# Substitutions in an antibody Fv against a DUF503 protein

Target, a DUF503 domain-containing protein from Myxococcota: MHVGICRFTLLISQSHSLKEKRRVLRRVRDKAKALGVTIAEVGAQDTWQRAELAFAVVAGERDRVDTLVAGVVRHCAGLDGAQLVTARREVLAFGDDWYASAADITAAWDDKAAGEGGDLSWVPSAWLSEEEP

Starting Fv: VH: DVQLQESGPSLVKPSQTLSLTCSVTGDSISSNFWSWIRKFPGNRLEYMGYVEPEGRTYYNPSLKSRISITRDTSKNQYYLDLNSVTTEDTATYYCANVSLQYWGQGTLVTVSA VL: DIVLTQSPATLSVTPGNSVSLSCRASQSLAGFLHWYQQKSHESPRLLIKYVSDSLSGIPSRFSGSGSGTDFTLSINSVETEDFGMYFCQQNLDLPYTFGGGTKLEIK

Computed backbone of the complex, before any changes:
């Protein structure tokens, strides 16, 4: 399993207000959603001419992650009123051993939860997150 | 149509400051990020940096504190200053937009005693 | 910095034949690779963006391919106007970097 994380900067070339920027970004978000990703604005929220955006993708192979990342950025940056300044991406590889097995969870549950209550302190923190590691 | 034109001296002495102007027509410089690129003898291209509409800059670490990129929105121009030049700064200098799609014609600057 | 290595340094070709120019990156570019042509006494001209995307006004004989670290510019049926320098360029990370170029010359 591979996870791609990308942060990219768009120039919003005809923006004269935050309202105009949000209109362009709505089209960018709709394009990204059509490509299967949700993007977030991660910086420059108060700047009219610049947007800093991020997203993550998951695939079985690194080459597929690279293709997905490139496709999302390319199509978002191709929208009228947007121009790519830069993109940065990281690709993280995960094997099957980063999860606890069902047996490991069941054993920890029997030893801890029966005597201690039902908090989640015994669960690996990676399993409590919906985001990439 | 966006057009860019470099201007400035073609000869600069070592230890001086190399100063170039890029004049932009067909678009406002407030609508883009604007770049400087140079091409050395032997065809090596180097990205030097950019300036944003609000005056924020990026500079290539290879140029360290020698580089300054500024702009004047009233003249629709942006500028390159390169301090303390040596003969190794001899190159053709280009202005371009940040996506490197629109380029000026380039100006050869020779650094020589 | 991301290093782009182009090969060959010089490529001699008879007009009408096809050629391929290579660009190799020191790390995966995730498709953020572009190709430029520069003729004598001219500024660089963008030919292909994002590995393989065509541009208005660029002849269809130019095409790009590749992924990861290995990229190719192909010119089918080279014409005399195609002779000059060709550069690959990446915009994945700052500073943007260029390959050393391939000179395409008449055989």
């Amino acid at each position: 399993m591979h996870v791609g994380i990308c942060r990219f900067t768009l120039l919003i070339s005809q923006s004269h207000s935050l309202k105009e920027k949000r209109r362009v970004l709505r089209r960018v978000r709709d394009k990204a959603k059509a490509l299967g990703v949700t993007i977030a604005e991660v910086g420059a929220q108060d700047t009219w001419q610049r947007a800093e955006l991020a997203f993550a993708v998951v695939a079985g192979e690194r080459d597929r992650v690279d293709t997905l990342v490139a496709g999302v950025v390319r199509h978002c940056a191709g929208l009228d009123g947007a121009q790519l300044v830069t993109a940065r991406r990281e690709v993280l590889a995960f094997g099957d051993d980063w999860y606890a097995s069902a047996a490991d969870i069941t054993a920890a549950w029997d030893d801890k939860a029966a005597g201690e209550g039902g908090d989640l302190s015994w669960v690996p923190s990676a399993w409590l997150s919906e985001e990439e590691p | 149509d966006v057009q860019l034109q470099e201007s400035g001296p073609s000869l600069v002495k070592p230890s001086q400051t190399l100063s170039l102007t890029c004049s932009v027509t067909g678009d406002s410089i407030s609508s883009n990020f604007w770049s400087w690129i140079r091409k050395f003898p032997g065809n090596r291209l180097e990205y030097m940096g950019y300036v944003e509409p609000e005056g924020r800059t990026y500079y290539n670490p290879s140029l360290k504190s020698r580089i300054s990129i500024t702009r004047d929105t009233s003249k629709n121009q942006y500028y390159l200053d390169l301090n303390s030049v040596t003969t190794e700064d001899t190159a053709t200098y280009y202005c371009a937009n940040v996506s490197l799609q629109y380029w000026g014609q380039g100006t050869l600057v020779t650094v020589s005693a | 910095d991301i290093v782009l290595t182009q090969s060959p340094a010089t490529l001699s070709v008879t007009p009408g034949n096809s050629v391929s120019l290579s660009c190799r990156a020191s790390q995966s570019l995730a498709g953020f690779l572009h190709w430029y042509q520069q003729k004598s006494h001219e500024s660089p001209r963008l030919l292909i963006k994002y590995v393989s995307d065509s541009l208005s006004g660029i002849p269809s004989r130019f095409s790009g391919s590749g992924s990861g670290t290995d990229f190719t510019l192909s010119i089918n049926s080279v014409e005399t106007e195609d002779f000059g320098m060709y550069f690959c360029q990446q915009n994945l990370d700052l500073p943007y970097t260029f390959g050393g170029g391939t000179k395409l010359e008449i055989k």

The site comprised strand residues Leu11, Arg50 and Gln83 to Arg89, a helical face from Asp66 to Ala77, and loops around Gln14 and Gln49. Heavy- and light-chain residues carry the prefixes H: and L:, numbered sequentially along each chain; unprefixed residues are the target's. All structures and binding outcomes were computed, and none was measured. Each mutant was compared with the baseline, the best design up to that point.

## The strand face

H:F33Q replaced a ring that packed against Leu11 and Val85. The predicted effect on binding was strongly negative. The mutant could not be placed reliably on the target, perhaps because a flexible, polar side chain covered this hydrophobic patch poorly.

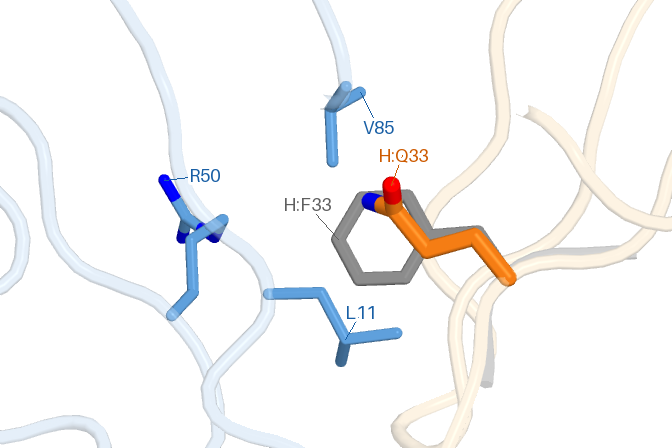
H:F33Q laid onto the baseline pose near Leu11, Arg50 and Val85, with the old side chain gray, the new one orange and target residues blue. Throughout, dashed lines are the polar contacts of just the one model drawn; a bond that most other predictions lack is treated as absent in the text.

L:G31S and L:L92Q changed a glycine that grazed Ala70 and a leucine that lay against Arg88. With both applied, predicted binding was enhanced, and this mutant became the baseline. L:Ser31 still only grazed Ala70, whereas the L:Gln92 backbone hydrogen-bonded to Thr86, Ala87 and Arg88. Closer pairing with the strand may explain the gain, although the substitutions were not separated here.

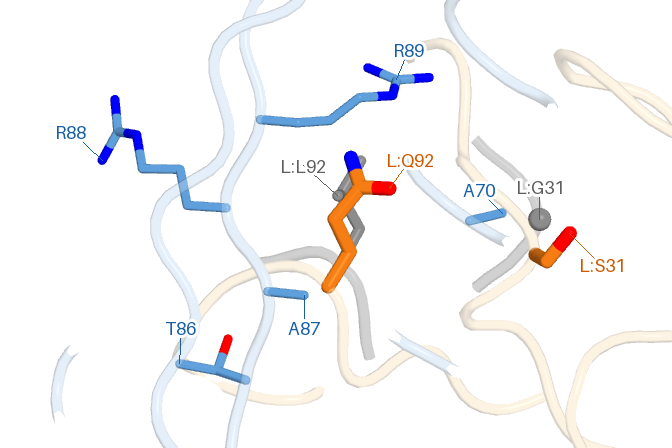
L:L92Q and L:G31S with Ala70 and Thr86 to Arg89.

H:F33D removed the ring from Leu11, Arg50 and Val85, while L:L94M replaced a leucine in marginal contact with Thr86. The mutant was predicted to bind far less tightly than the baseline and had no dependable pose. Placing a charge against hydrophobic residues was plausibly costly, but the methionine may also have contributed.

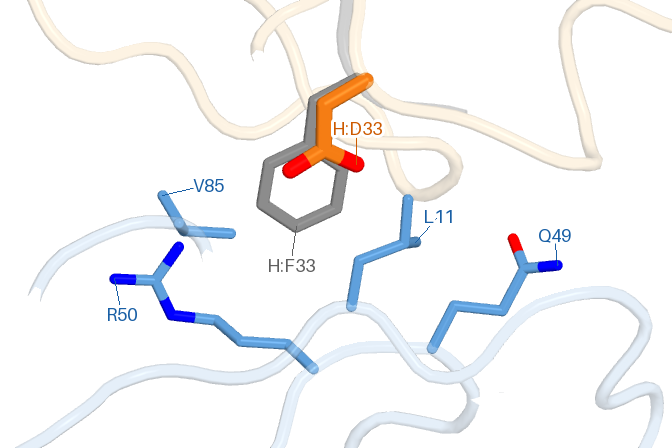
H:F33D laid onto the baseline pose near Leu11, Gln49, Arg50 and Val85.

## The helix and adjoining strand

L:Y50R replaced a tyrosine resting on Arg74 and Leu84. When it was introduced, modelled binding declined sharply. No reliable complex emerged; the substitution presumably sacrificed ring packing and brought a positive charge close to Arg74.

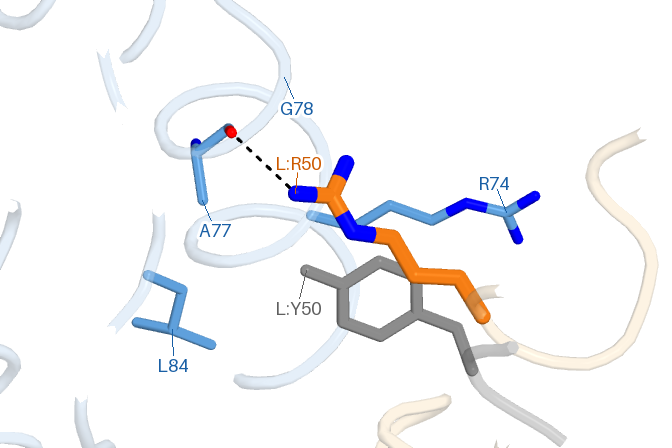
L:Y50R with Arg74, Ala77, Gly78 and Leu84.

H:I29T, L:F32I and L:N91Q were combined. H:Ile29 had no consistent target contact, L:Phe32 covered Val73, Leu84 and Ala87, and the L:Asn91 backbone hydrogen-bonded to Thr86. The computed verdict was an improvement, and all three were carried forward. H:Thr29 brushed Ser13 and Gln14, L:Ile32 kept Val73 and Ala87, and L:Gln91 packed on Leu84 and hydrogen-bonded to its backbone. The smaller isoleucine may have made room for the longer glutamine, but no substitution could be credited alone.

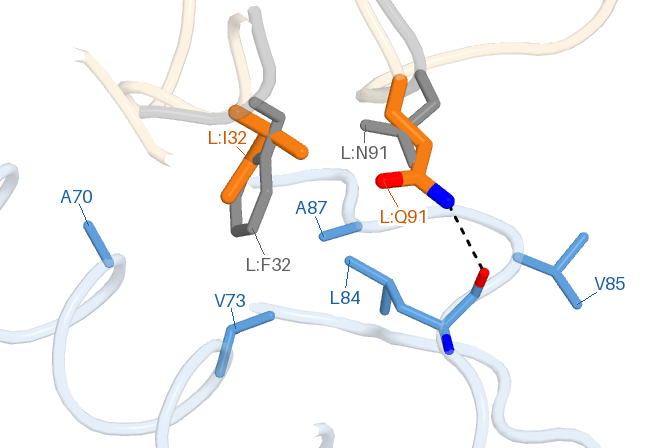
L:F32I and L:N91Q with Ala70, Val73, Leu84, Val85 and Ala87.

## The flanks of the site

H:F33H altered the ring then contacting Leu11 and Gln49, and L:L29W replaced a leucine whose backbone hydrogen-bonded to Arg89. Predicted binding held steady, so the baseline was kept. H:His33 retained Leu11, suggesting that another flat ring could serve. L:Trp29 packed on Arg89, possibly offsetting the contacts with that residue lost by L:Ser28 and L:Ala30.

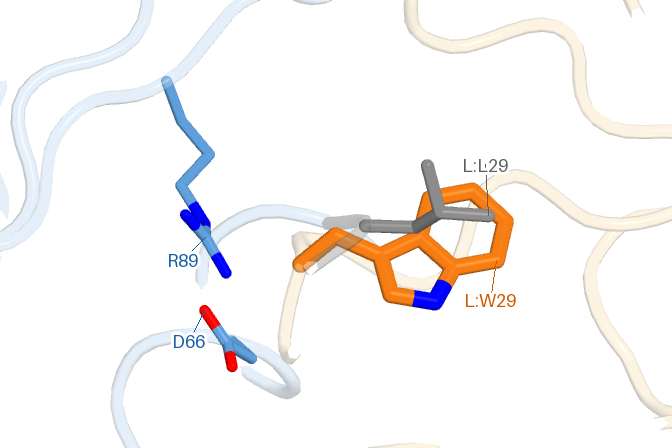
L:L29W with Asp66 and Arg89.

H:P53G removed a proline packed against Gln49. Its predicted effect was positive, and the mutant became the baseline. The glycine scarcely reached Gln49, but H:Asp27 gained a hydrogen bond to Gln14, H:Ser31 gained one to His16, and H:Phe33 regained Val85. A smaller, more flexible residue probably let the neighboring heavy-chain loop settle against the target.

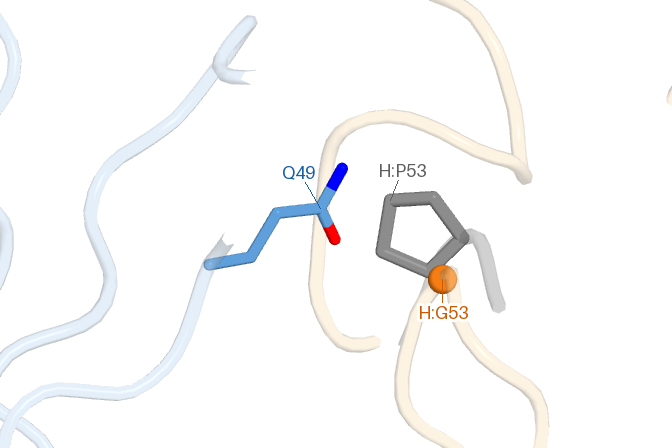
H:P53G with Gln49.

H:G53N added a side chain at that glycine beside Gln49, and L:L33F changed a leucine with no regular target contact. The mutant was expected to bind less tightly and was dropped. H:Asn53 only skimmed Gln49 and L:Phe33 stayed clear of the target, while heavy-chain hydrogen bonds to Gln14 and Gln49 disappeared. This was consistent with a preference for glycine at H:53, although an indirect effect of L:Phe33 remained possible.

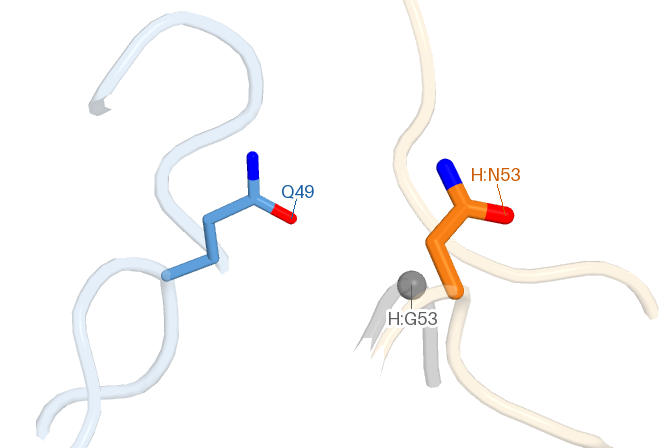
H:G53N with Gln49.

L:S31G reverted the serine that grazed Ala70. Modelled binding was maintained, and the serine stayed. Glycine made the same faint contact, suggesting that L:L92Q had supplied the earlier paired gain.

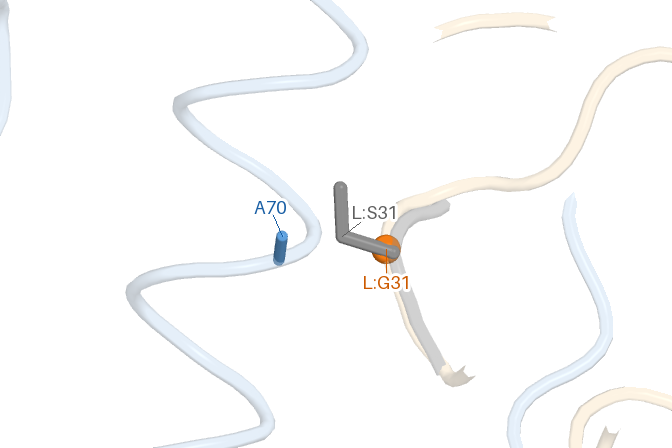
L:S31G with Ala70.

## The hydrophobic patches

H:F33I exchanged the ring on Leu11 and Val85 for a branched aliphatic side chain. Predicted binding declined, and the substitution was not retained. H:Ile33 touched Leu11 but not Val85, and heavy-chain hydrogen bonds to Gln14 and Gln49 were lost. Hydrophobicity alone therefore seemed insufficient without a ring's shape.

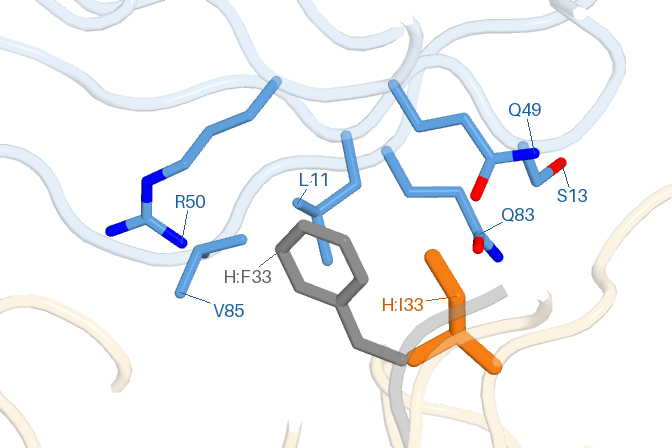
H:F33I with Leu11, Ser13, Gln49, Arg50, Gln83 and Val85.

L:I32M and L:Q92D changed the isoleucine on Val73, Leu84 and Ala87 and the glutamine paired with the Ala87 backbone. The computed verdict was essentially no change, and neither was kept. L:Met32 covered the same patch plus Ala70, and L:Asp92 preserved the pairing, which did not directly involve the side chain.

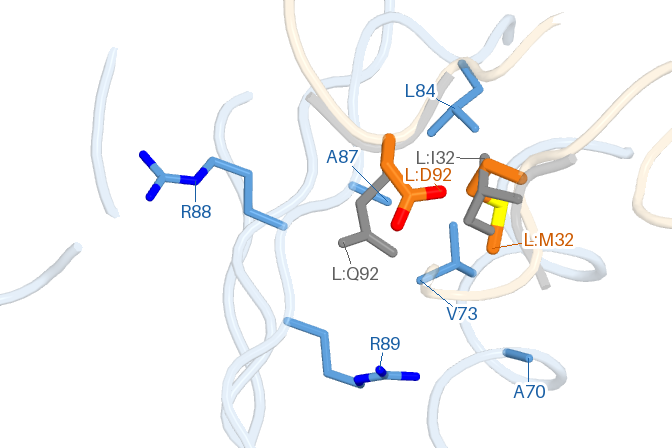
L:I32M and L:Q92D with Ala70, Val73, Leu84, Ala87, Arg88 and Arg89.

H:F33W enlarged the ring on Leu11 and Val85, while H:S99R replaced a serine hydrogen-bonded to Gln83. The mutant was predicted to bind about as tightly as the baseline, which stood. H:Trp33 kept both contacts, reached Arg50 and hydrogen-bonded to Gln49, whereas H:Arg99 merely packed on Gln83. Gains and losses may have cancelled.

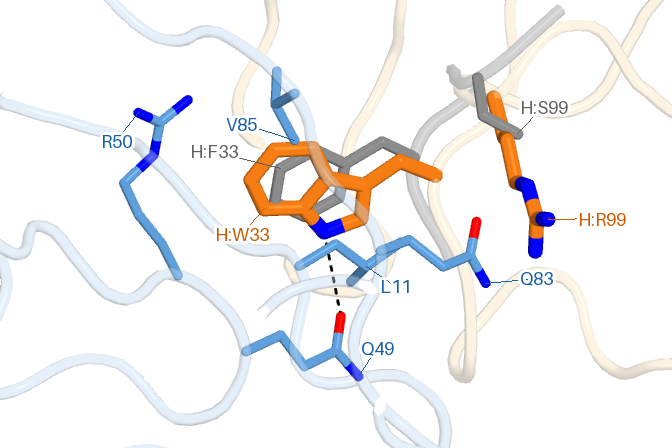
H:F33W and H:S99R with Leu11, Gln49, Arg50, Gln83 and Val85.

## The light-chain periphery

L:S54L changed a serine that made no persistent target contact. The predicted effect was neutral, and the baseline was unchanged. The leucine likewise lay away from the target, which probably explained the indifference.

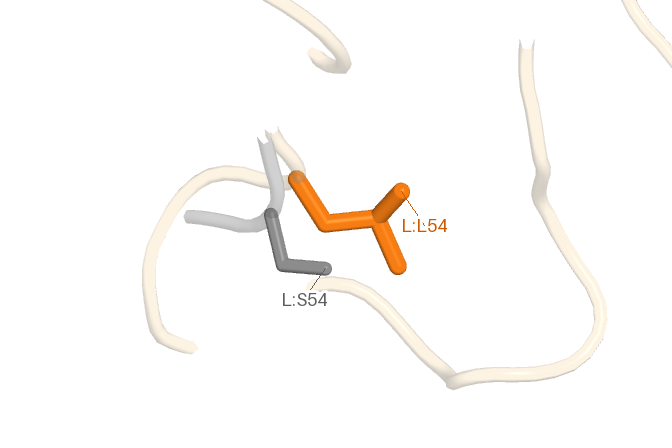
L:S54L, with no target residue close enough to be drawn.

L:L94A shortened a leucine that now packed against Thr86. With it applied, modelled binding was greatly reduced, and the leucine was kept. Alanine hardly reached Thr86, and heavy-chain contacts with Gln14 were also lost. The leucine may have braced the orientation of the whole Fv, since the local change did not readily explain so large an effect.

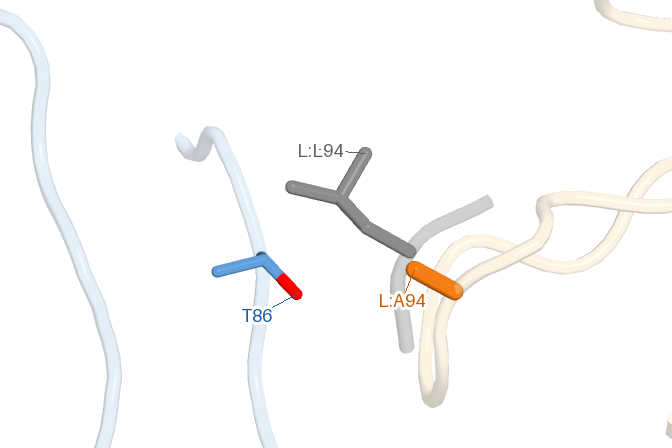
L:L94A with Thr86.

## What the predictions favored

The best design carried H:I29T, H:P53G, L:G31S, L:F32I, L:N91Q and L:L92Q. It had a confidently modelled interface and was predicted to bind far better than the starting Fv.

Final Fv: VH: DVQLQESGPSLVKPSQTLSLTCSVTGDSTSSNFWSWIRKFPGNRLEYMGYVEGEGRTYYNPSLKSRISITRDTSKNQYYLDLNSVTTEDTATYYCANVSLQYWGQGTLVTVSA VL: DIVLTQSPATLSVTPGNSVSLSCRASQSLASILHWYQQKSHESPRLLIKYVSDSLSGIPSRFSGSGSGTDFTLSINSVETEDFGMYFCQQQQDLPYTFGGGTKLEIK

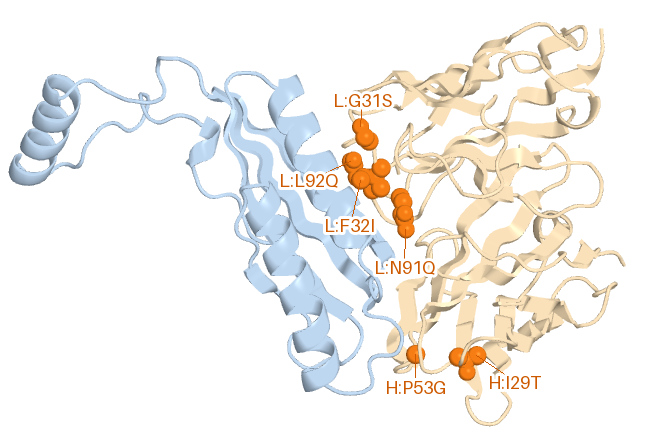
The final complex, with the target pale blue, the binder pale orange and side chains that differ from the start shown as orange spheres.

The predictions favored an aromatic ring at H:33 over Leu11 and Val85, tyrosine at L:50 against Arg74 and Leu84, and leucine at L:94 on Thr86. The Val73 and Ala87 patch accepted isoleucine or methionine at L:32. Along the strand, the favored design hydrogen-bonded to the target backbone through L:Gln91, L:Tyr96 and the main chain of L:92, where glutamine or aspartate served. Glycine at H:53 appeared to help the heavy chain reach Gln14 and His16. Salt bridges from H:Glu52 to Arg50 and from L:Asp53 to Arg74 were present in the first and final designs but were never probed.

The changes to avoid, according to the predictions, were nonaromatic residues at H:33, arginine at L:50, alanine at L:94, and proline or possibly asparagine at H:53. The substitutions tried at L:31 and L:54 made little difference.